# Designing a minibinder against ATP synthase subunit delta

A tryptophan, the only one in the site, sits among leucines and polar side chains on a mostly helical face of ATP synthase subunit delta from a Gammaproteobacteria bacterium. Our 71-residue minibinder addresses this face with two helices. Nothing here is measured: both the structures and the binding effects are computational predictions.

Target sequence: MPSQSNIARPYAQALFQLALEEGRLAAWHDQLQWLALVADDPQLKELAASPNITPGQIIGLIHEISGDHLDQHGRNLVQLIVQNGRLSAVGEIASAYAELRAEAEKTITASMITATPIDESQRQGFQTALKSKLGRVVELEFEVDEELIGGAVIRAGDWVVDGSVKAQLDRLVGAIGS

Starting binder: MSRRRRRRRRRRRELLVIMRFILAFLIRLFFEAAEEEDGEEAEALRRMIDELLNRIVEVEEEDEREAEEEQ

Predicted complex (target, then binder):
Amino acid sequence: MPSQSNIARPYAQALFQLALEEGRLAAWHDQLQWLALVADDPQLKELAASPNITPGQIIGLIHEISGDHLDQHGRNLVQLIVQNGRLSAVGEIASAYAELRAEAEKTITASMITATPIDESQRQGFQTALKSKLGRVVELEFEVDEELIGGAVIRAGDWVVDGSVKAQLDRLVGAIGS
Amino acid sequence: MSRRRRRRRRRRRELLVIMRFILAFLIRLFFEAAEEEDGEEAEALRRMIDELLNRIVEVEEEDEREAEEEQ
């Protein structure tokens, strides 16, 4: 069985993936930070180590202590982690998740899907506009999907713009200037 | 030799990408099963998640060992 440190990163990576797909990076961050605080409590650690306390009792206690700090997914995560005996890894899971989020926010990756290839001049124009809007270094990835009927799809973190490239850029530039 | 090693590491990293997506998918299914109070399905998913997690760690450790050998 791997150490708690070794399993924390895969957990964090999976949760980060889920958070990206749901657009809930901040919510998962806050819940993991809360759970790390709870899991680090000396009294809880002692209870979790006790042979007289069942996993179900620990799950119930954490749910009760947490209240509205956890949404349903957070409560289900507690069930998963406690049932797999990984409660002691929660602090490292939270730290690894925070690192993943911080790295993503340091360099915003934006993907742009167009019906036809764009040239280097157009690529630089889009990249400059996105950098101005986001205030951060933007890594722009370009893909061509010939089945795309007119326009482009641009994704930058939680921000998604769909439609024609020109119209979307005009809105992007207008929003920053406003 | 160098080319063959780089190709093997690339395949391993591609496998890790796939395994991580599957792990996230299984966790999502676990959340759904738990919310539907399907205890049998949740328990099966819990086991699958733990097994996949352990395998991911094993693959990650092998990849780190090969990276150190390149130094």
């Amino acid at each position: 069985m791997p150490s708690q440190s070794n399993i924390a990163r895969p957990y964090a990576q999976a949760l980060f993936q889920l958070a990206l797909e749901e657009g809930r990076l901040a919510a998962w961050h806050d819940q993991l930070q809360w759970l790390a605080l709870v899991a680090d409590d000396p009294q809880l650690k002692e209870l979790a180590a006790s042979p007289n306390i069942t996993p179900g009792q620990i799950i119930g206690l954490i749910h009760e202590i947490s209240g509205d700090h956890l949404d349903q997914h957070g409560r289900n995560l507690v069930q998963l982690i406690v049932q797999n005996g990984r409660l002691s890894a929660v602090g490292e899971i939270a730290s690894a998740y925070a690192e993943l989020r911080a790295e993503a926010e340091k360099t915003i990756t934006a993907s742009m899907i167009t019906a036809t290839p764009i040239d280097e001049s157009q690529r630089q124009g889009f990249q400059t506009a996105l950098k101005s809007k986001l205030g951060r270094v933007v890594e722009l990835e370009f893909e061509v999907d010939e089945e795309l009927i007119g326009g482009a799809v641009i994704r930058a973190g939680d921000w998604v713009v769909d439609g024609s490239v020109k119209a979307q850029l005009d809105r992007l530039v207008g929003a920053i200037g406003s | 030799m160098s080319r063959r090693r780089r190709r093997r590491r690339r395949r391993r990293r591609e496998l890790l990408v796939i395994m991580r997506f599957i792990l996230a998918f299984l966790i999502r299914l676990f959340f759904e099963a738990a919310e539907e109070e399907d205890g049998e399905e949740a328990e099966a998913l819990r086991r699958m998640i733990d097994e996949l997690l352990n395998r991911i760690v094993e693959v990650e450790e092998e990849d780190e060992r090969e990276a150190e050998e390149e130094q």

Each trial changes the binder and is compared with the parent sequence, meaning the best design up to that point.

## 1. L23E/E35P

Relative to the parent sequence, L23E/E35P makes the predicted interaction much weaker. In the parent's first helix, L23 rests on target P10 and A14, while E35 touches target Q72 and hydrogen-bonds to N76. The variant has no reliable pose. A charge against a nonpolar patch and a proline in a helix are both plausible culprits.

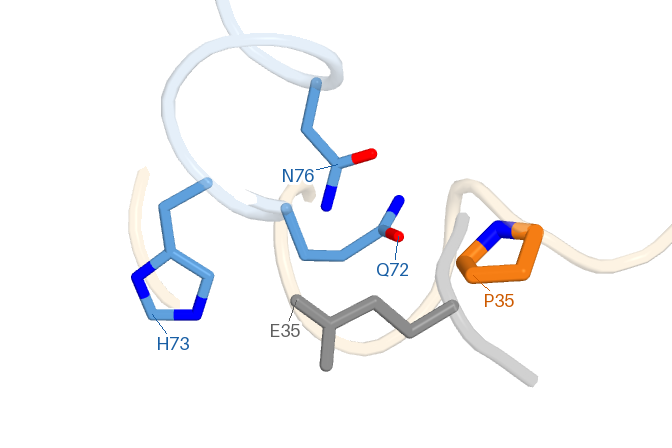
E35P near target Q72, H73 and N76, with the old side chain gray, the new one orange and target residues blue. These views use one predicted model apiece and draw its polar contacts as dashes; the text follows the consensus of the predictions, so the two can differ.

## 2. E60P

The modelled grip of the E60P variant loosens. E60, in the binder's second helix, forms a salt bridge with target R9. Proline removes the charge and can distort the helix, though without a dependable pose we cannot tell which matters.

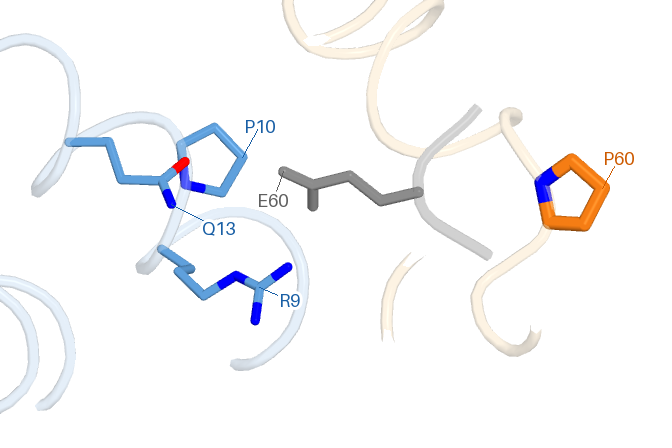
E60P laid onto the earlier design's pose, with target R9, P10 and Q13.

## 3. R46Q/E60Y

The sequence containing R46Q/E60Y is predicted to bind more loosely. The parent's R46, in the second helix, lies against target L80, Q83 and N84 and hydrogen-bonds to N84. Glutamine is shorter, and tyrosine cannot reproduce E60's salt bridge to target R9. The variant's placement is uncertain, and either change could be responsible.

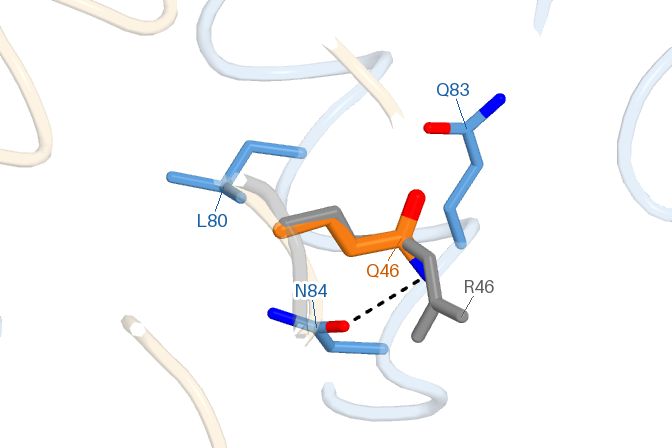
R46Q beside target L80, Q83 and N84.

## 4. L23I

L23I leaves the predicted interaction about as strong as the parent's. Isoleucine keeps the contact with target A14 but loses P10, suggesting that this position has some latitude in the shape of its hydrophobic side chain. The parent stays.

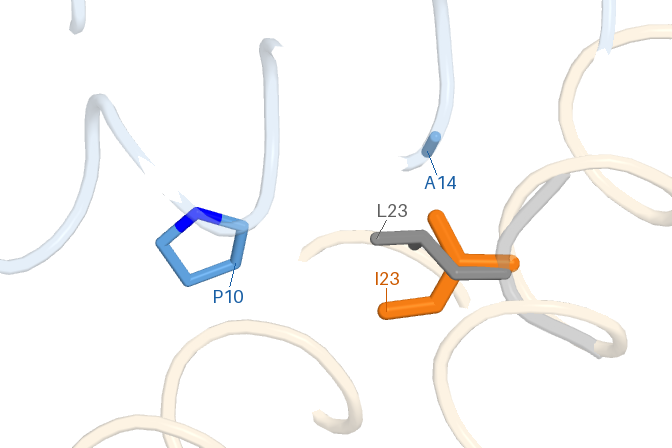
L23I with target P10 and A14.

## 5. R46N/D50W

The computed grip of the R46N/D50W variant loosens sharply. In the parent, D50 sits one helical turn from R46, touching target N84 and forming a salt bridge with R86. Tryptophan puts uncharged bulk in that polar spot, while asparagine shortens the reach of position 46. Either might hurt, but there is no trustworthy pose to check.

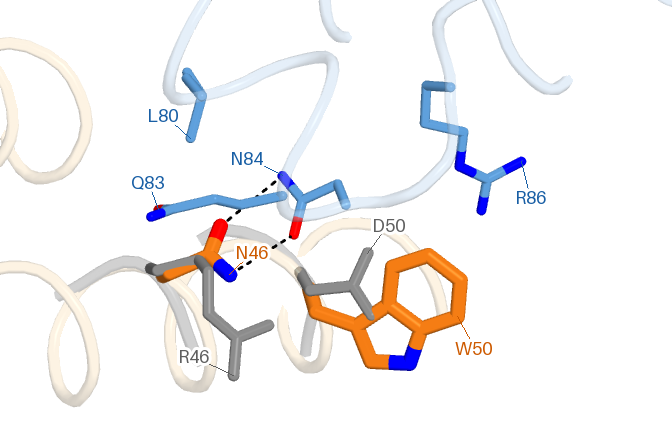
R46N/D50W with target L80, Q83, N84 and R86.

## 6. F21R/R46L

The sequence containing F21R/R46L is expected to bind about as tightly as the parent, which stays. Binder F21 only grazes target Q17, and its replacement makes no consistent contact. L46 still covers target L80, Q83 and N84, with a backbone hydrogen bond to N84, so arginine's charge looks dispensable here. Elsewhere, binder D50 and V57 lose their packing against target N84 and P2, respectively.

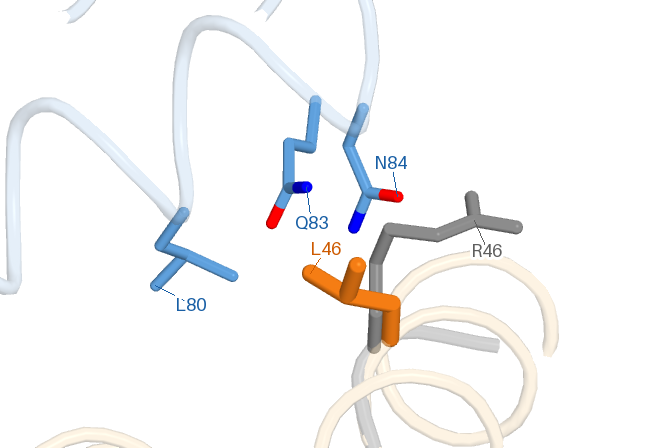
R46L against target L80, Q83 and N84.

## 7. V57L

Relative to the parent, V57L weakens the predicted interaction. V57, in the second helix, nestles against P2, N6 and I7 near the target's N-terminus. Leucine is just as nonpolar but longer, so space may be limited, although the model cannot place this variant with confidence.

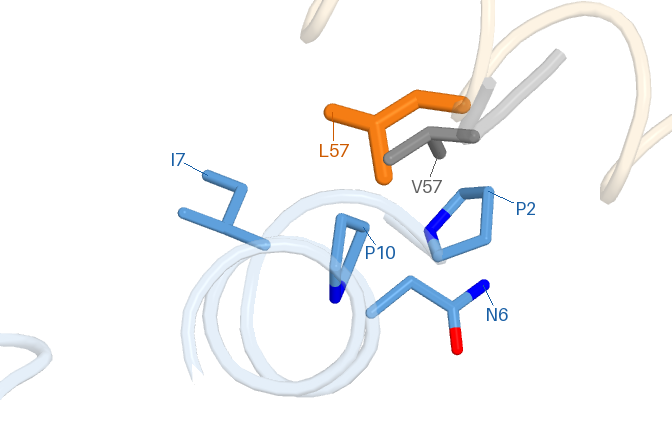
V57L near target P2, N6, I7 and P10.

## 8. F31Y/E64L

The modelled grip of the F31Y/E64L variant loosens greatly. Binder F31 sits among target W28, H73, N76 and L77, with a backbone hydrogen bond to N76, whereas E64 merely brushes target R9. I suspect the pocket has trouble accommodating tyrosine's hydroxyl, but the changes are not tested separately and no reliable pose emerges.

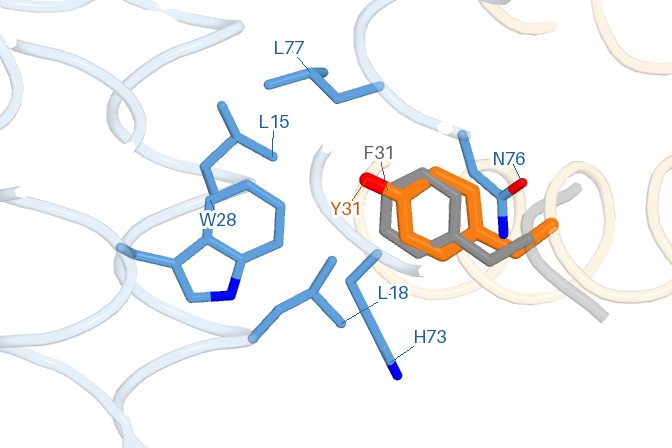
F31Y with target L15, L18, W28, H73, N76 and L77.

## 9. A24V/A34V

The sequence containing A24V/A34V is predicted to bind more tightly. Both positions are in the first helix. V24 keeps alanine's contacts with target A14, Q17 and L18, and V34 packs against target N76 and Q79, which A34 scarcely reaches. The extra methyl groups probably fill spare room, even as binder R20 loses its packing on target Q13. The pair is carried forward.

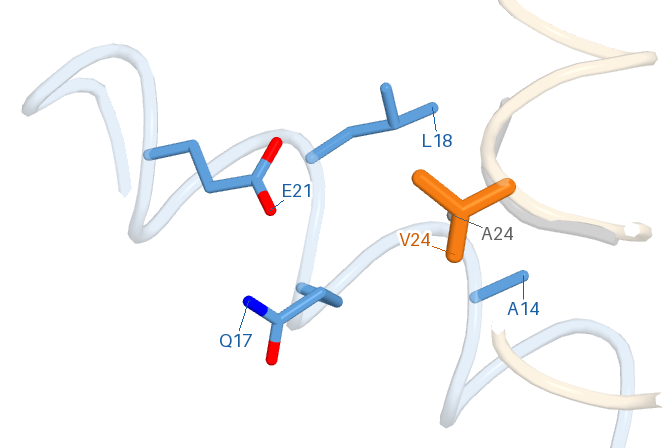
A24V against target A14, Q17, L18 and E21.

## 10. R46H

Relative to the new parent, R46H makes the predicted interaction much stronger. Here R46 touches target Q83 and N84 and hydrogen-bonds to N84. Histidine retains all of that and adds a backbone hydrogen bond with N84. Leucine also has such a bond in trial 6 without an overall gain, so the benefit may come from combining it with a compact ring that can hydrogen-bond too. H46 joins the parent sequence.

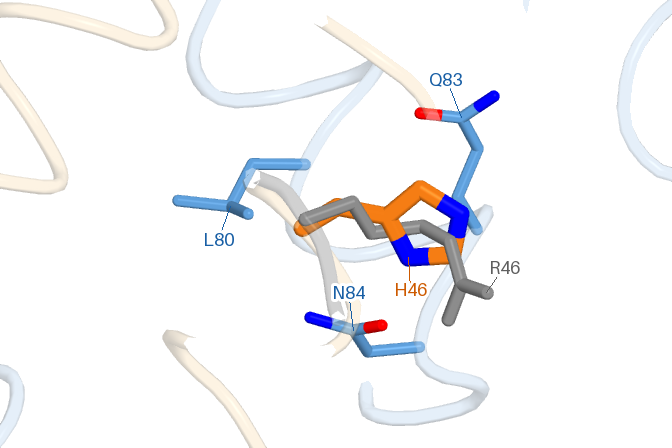
R46H beside target L80, Q83 and N84.

## 11. I49L/E60A

The computed grip of the I49L/E60A variant loosens markedly. Position 49, in the second helix, contacts target L80 with either side chain. E60 now only skims target P10 and Q13, and alanine has no lasting contact. These small differences do not explain so large a drop.

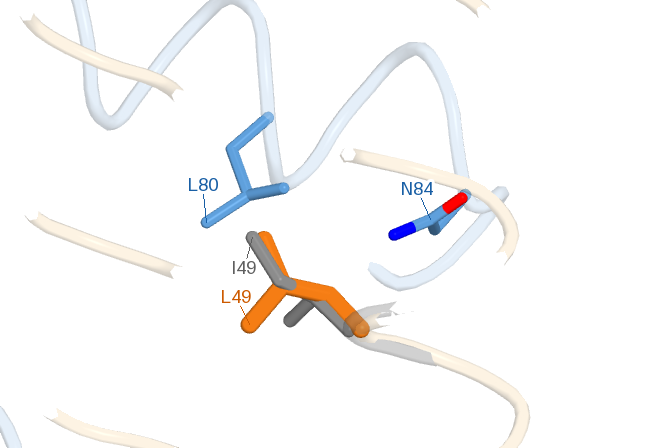
I49L with target L80 and N84.

## 12. E35D/V57R

The sequence containing E35D/V57R is predicted to bind far more loosely. D35 keeps the hydrogen bond to target N76 and replaces packing on Q72 with another, while binder F31 regains its backbone bond to N76. R57 still touches target N6 and I7 but loses P2. A long, charged residue may fit poorly at 57, consistent with trial 7, though E35D could contribute. Extra hydrogen bonds do not guarantee a better prediction.

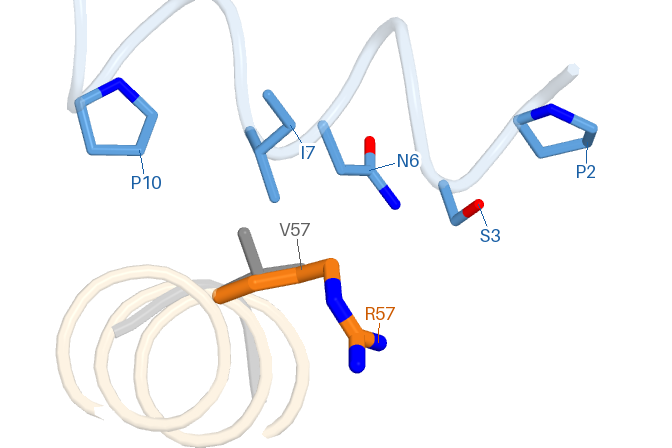
V57R near target P2, S3, N6, I7 and P10.

## 13. L53A/N54Q

Relative to the parent, L53A/N54Q strengthens the predicted interaction. A53 keeps leucine's contacts with target P10 and Y11 and adds I7. Q54 also meets target I7, giving up asparagine's contact with P2 and hydrogen bond to R86.

Nearby, binder I49 gains packing on target Y11, D50 gains a hydrogen bond to Y11, and V57 reaches target P10. Trimming position 53 may let the second helix settle closer, though the two changes cannot be credited separately. Both are kept.

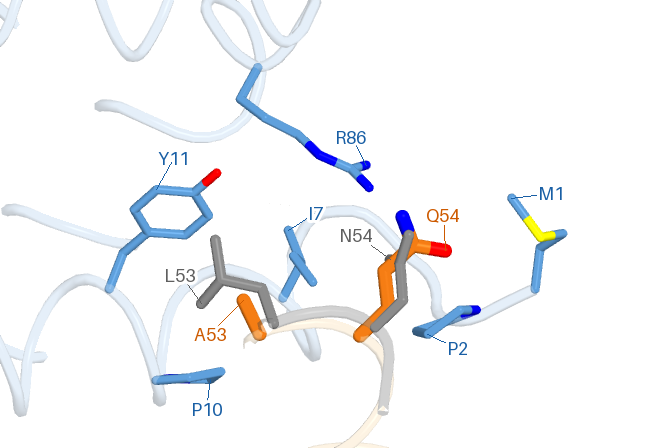
L53A/N54Q with target M1, P2, I7, P10, Y11 and R86.

## 14. F30Y

The modelled grip of the F30Y variant neither tightens nor loosens appreciably. F30, in the first helix, lies on target Q79 and L80. Tyrosine keeps L80, loses Q79, and hydrogen-bonds to Q83 and the backbone of L80. The trade appears even, perhaps because the hydroxyl gives up water to form those bonds. The parent keeps F30.

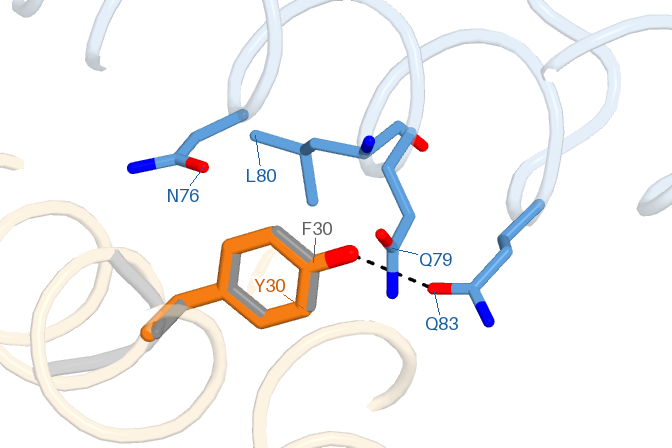
F30Y beside target N76, Q79, L80 and Q83.

## 15. F30W/D50N

The sequence containing F30W/D50N is expected to bind much more loosely. W30 preserves the contacts with target Q79 and L80, although neighbouring F31 loses target L77. N50 still touches target N84 but lacks aspartate's salt bridge to R86 and hydrogen bond to Y11. Losing the charge is a likely cause, and the larger ring may add to the cost.

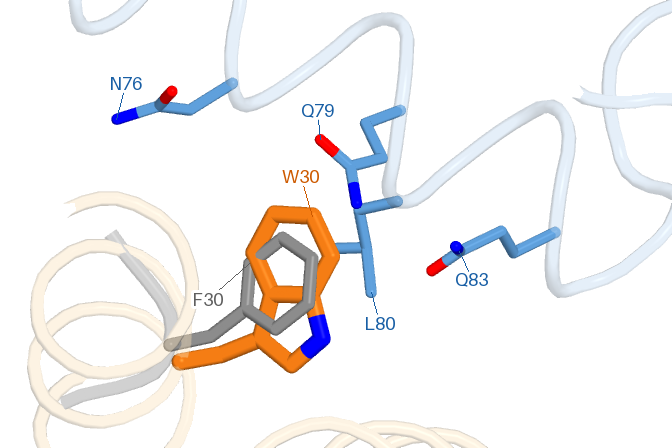
F30W beside target N76, Q79, L80 and Q83.

## 16. V57K/E61W

Relative to the parent, V57K/E61W makes the predicted interaction weaker. K57 keeps target N6 and I7 but loses P10, and W61 trades glutamate's hydrogen bond to target N6 for contact with M1. Binder A53 also loses target I7 and P10, suggesting that the larger side chains displace this end of the helix.

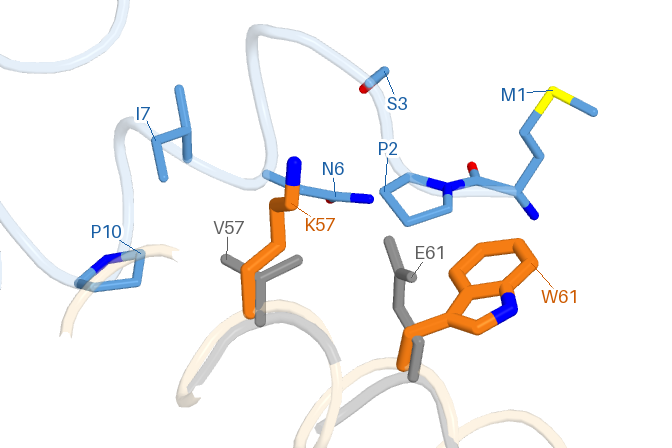
V57K/E61W with target M1, P2, S3, N6, I7 and P10.

## What this target wants

The best design comes from trial 13 and carries A24V/A34V/R46H/L53A/N54Q. Its interface is confidently modelled, and its predicted binding is far stronger than that of the starting design.

Final binder: MSRRRRRRRRRRRELLVIMRFILVFLIRLFFEAVEEEDGEEAEALHRMIDELAQRIVEVEEEDEREAEEEQ

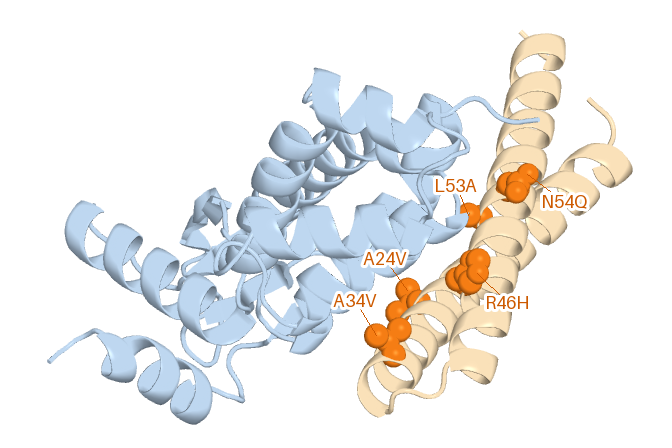
The final complex, with the target pale blue, the binder pale orange and side chains that differ from the start as orange spheres.

On the binder's first helix, the predictions favor a hydrophobic stripe: leucine or isoleucine at 23 over target A14, V24 and I27 against target L18, and F31 in the pocket by target W28. Position 30 accepts phenylalanine or tyrosine beside target L80, and V34 reaches target N76 and Q79. Around that stripe, binder R20, R28 and E35 make polar contacts with target Q13, E21 and N76, respectively.

On the second helix, they favor histidine at 46 against target Q83 and N84, the clearest gain from a single change. Binder I49 covers target Y11 and L80, and D50 offers a carboxylate to target Y11 and R86. Toward the target's N-terminus, the favored arrangement is compact A53 and V57 against target I7 and P10, with Q54 on I7 and E61 hydrogen-bonded to N6.

The predictions argue against longer side chains at binder position 57 and proline at 60. Be wary, too, of proline at 35, a charge at 23, a hydroxyl at 31, losing the acid at 50 and even the mild-looking I49L/E60A, though these warnings rest only on paired changes.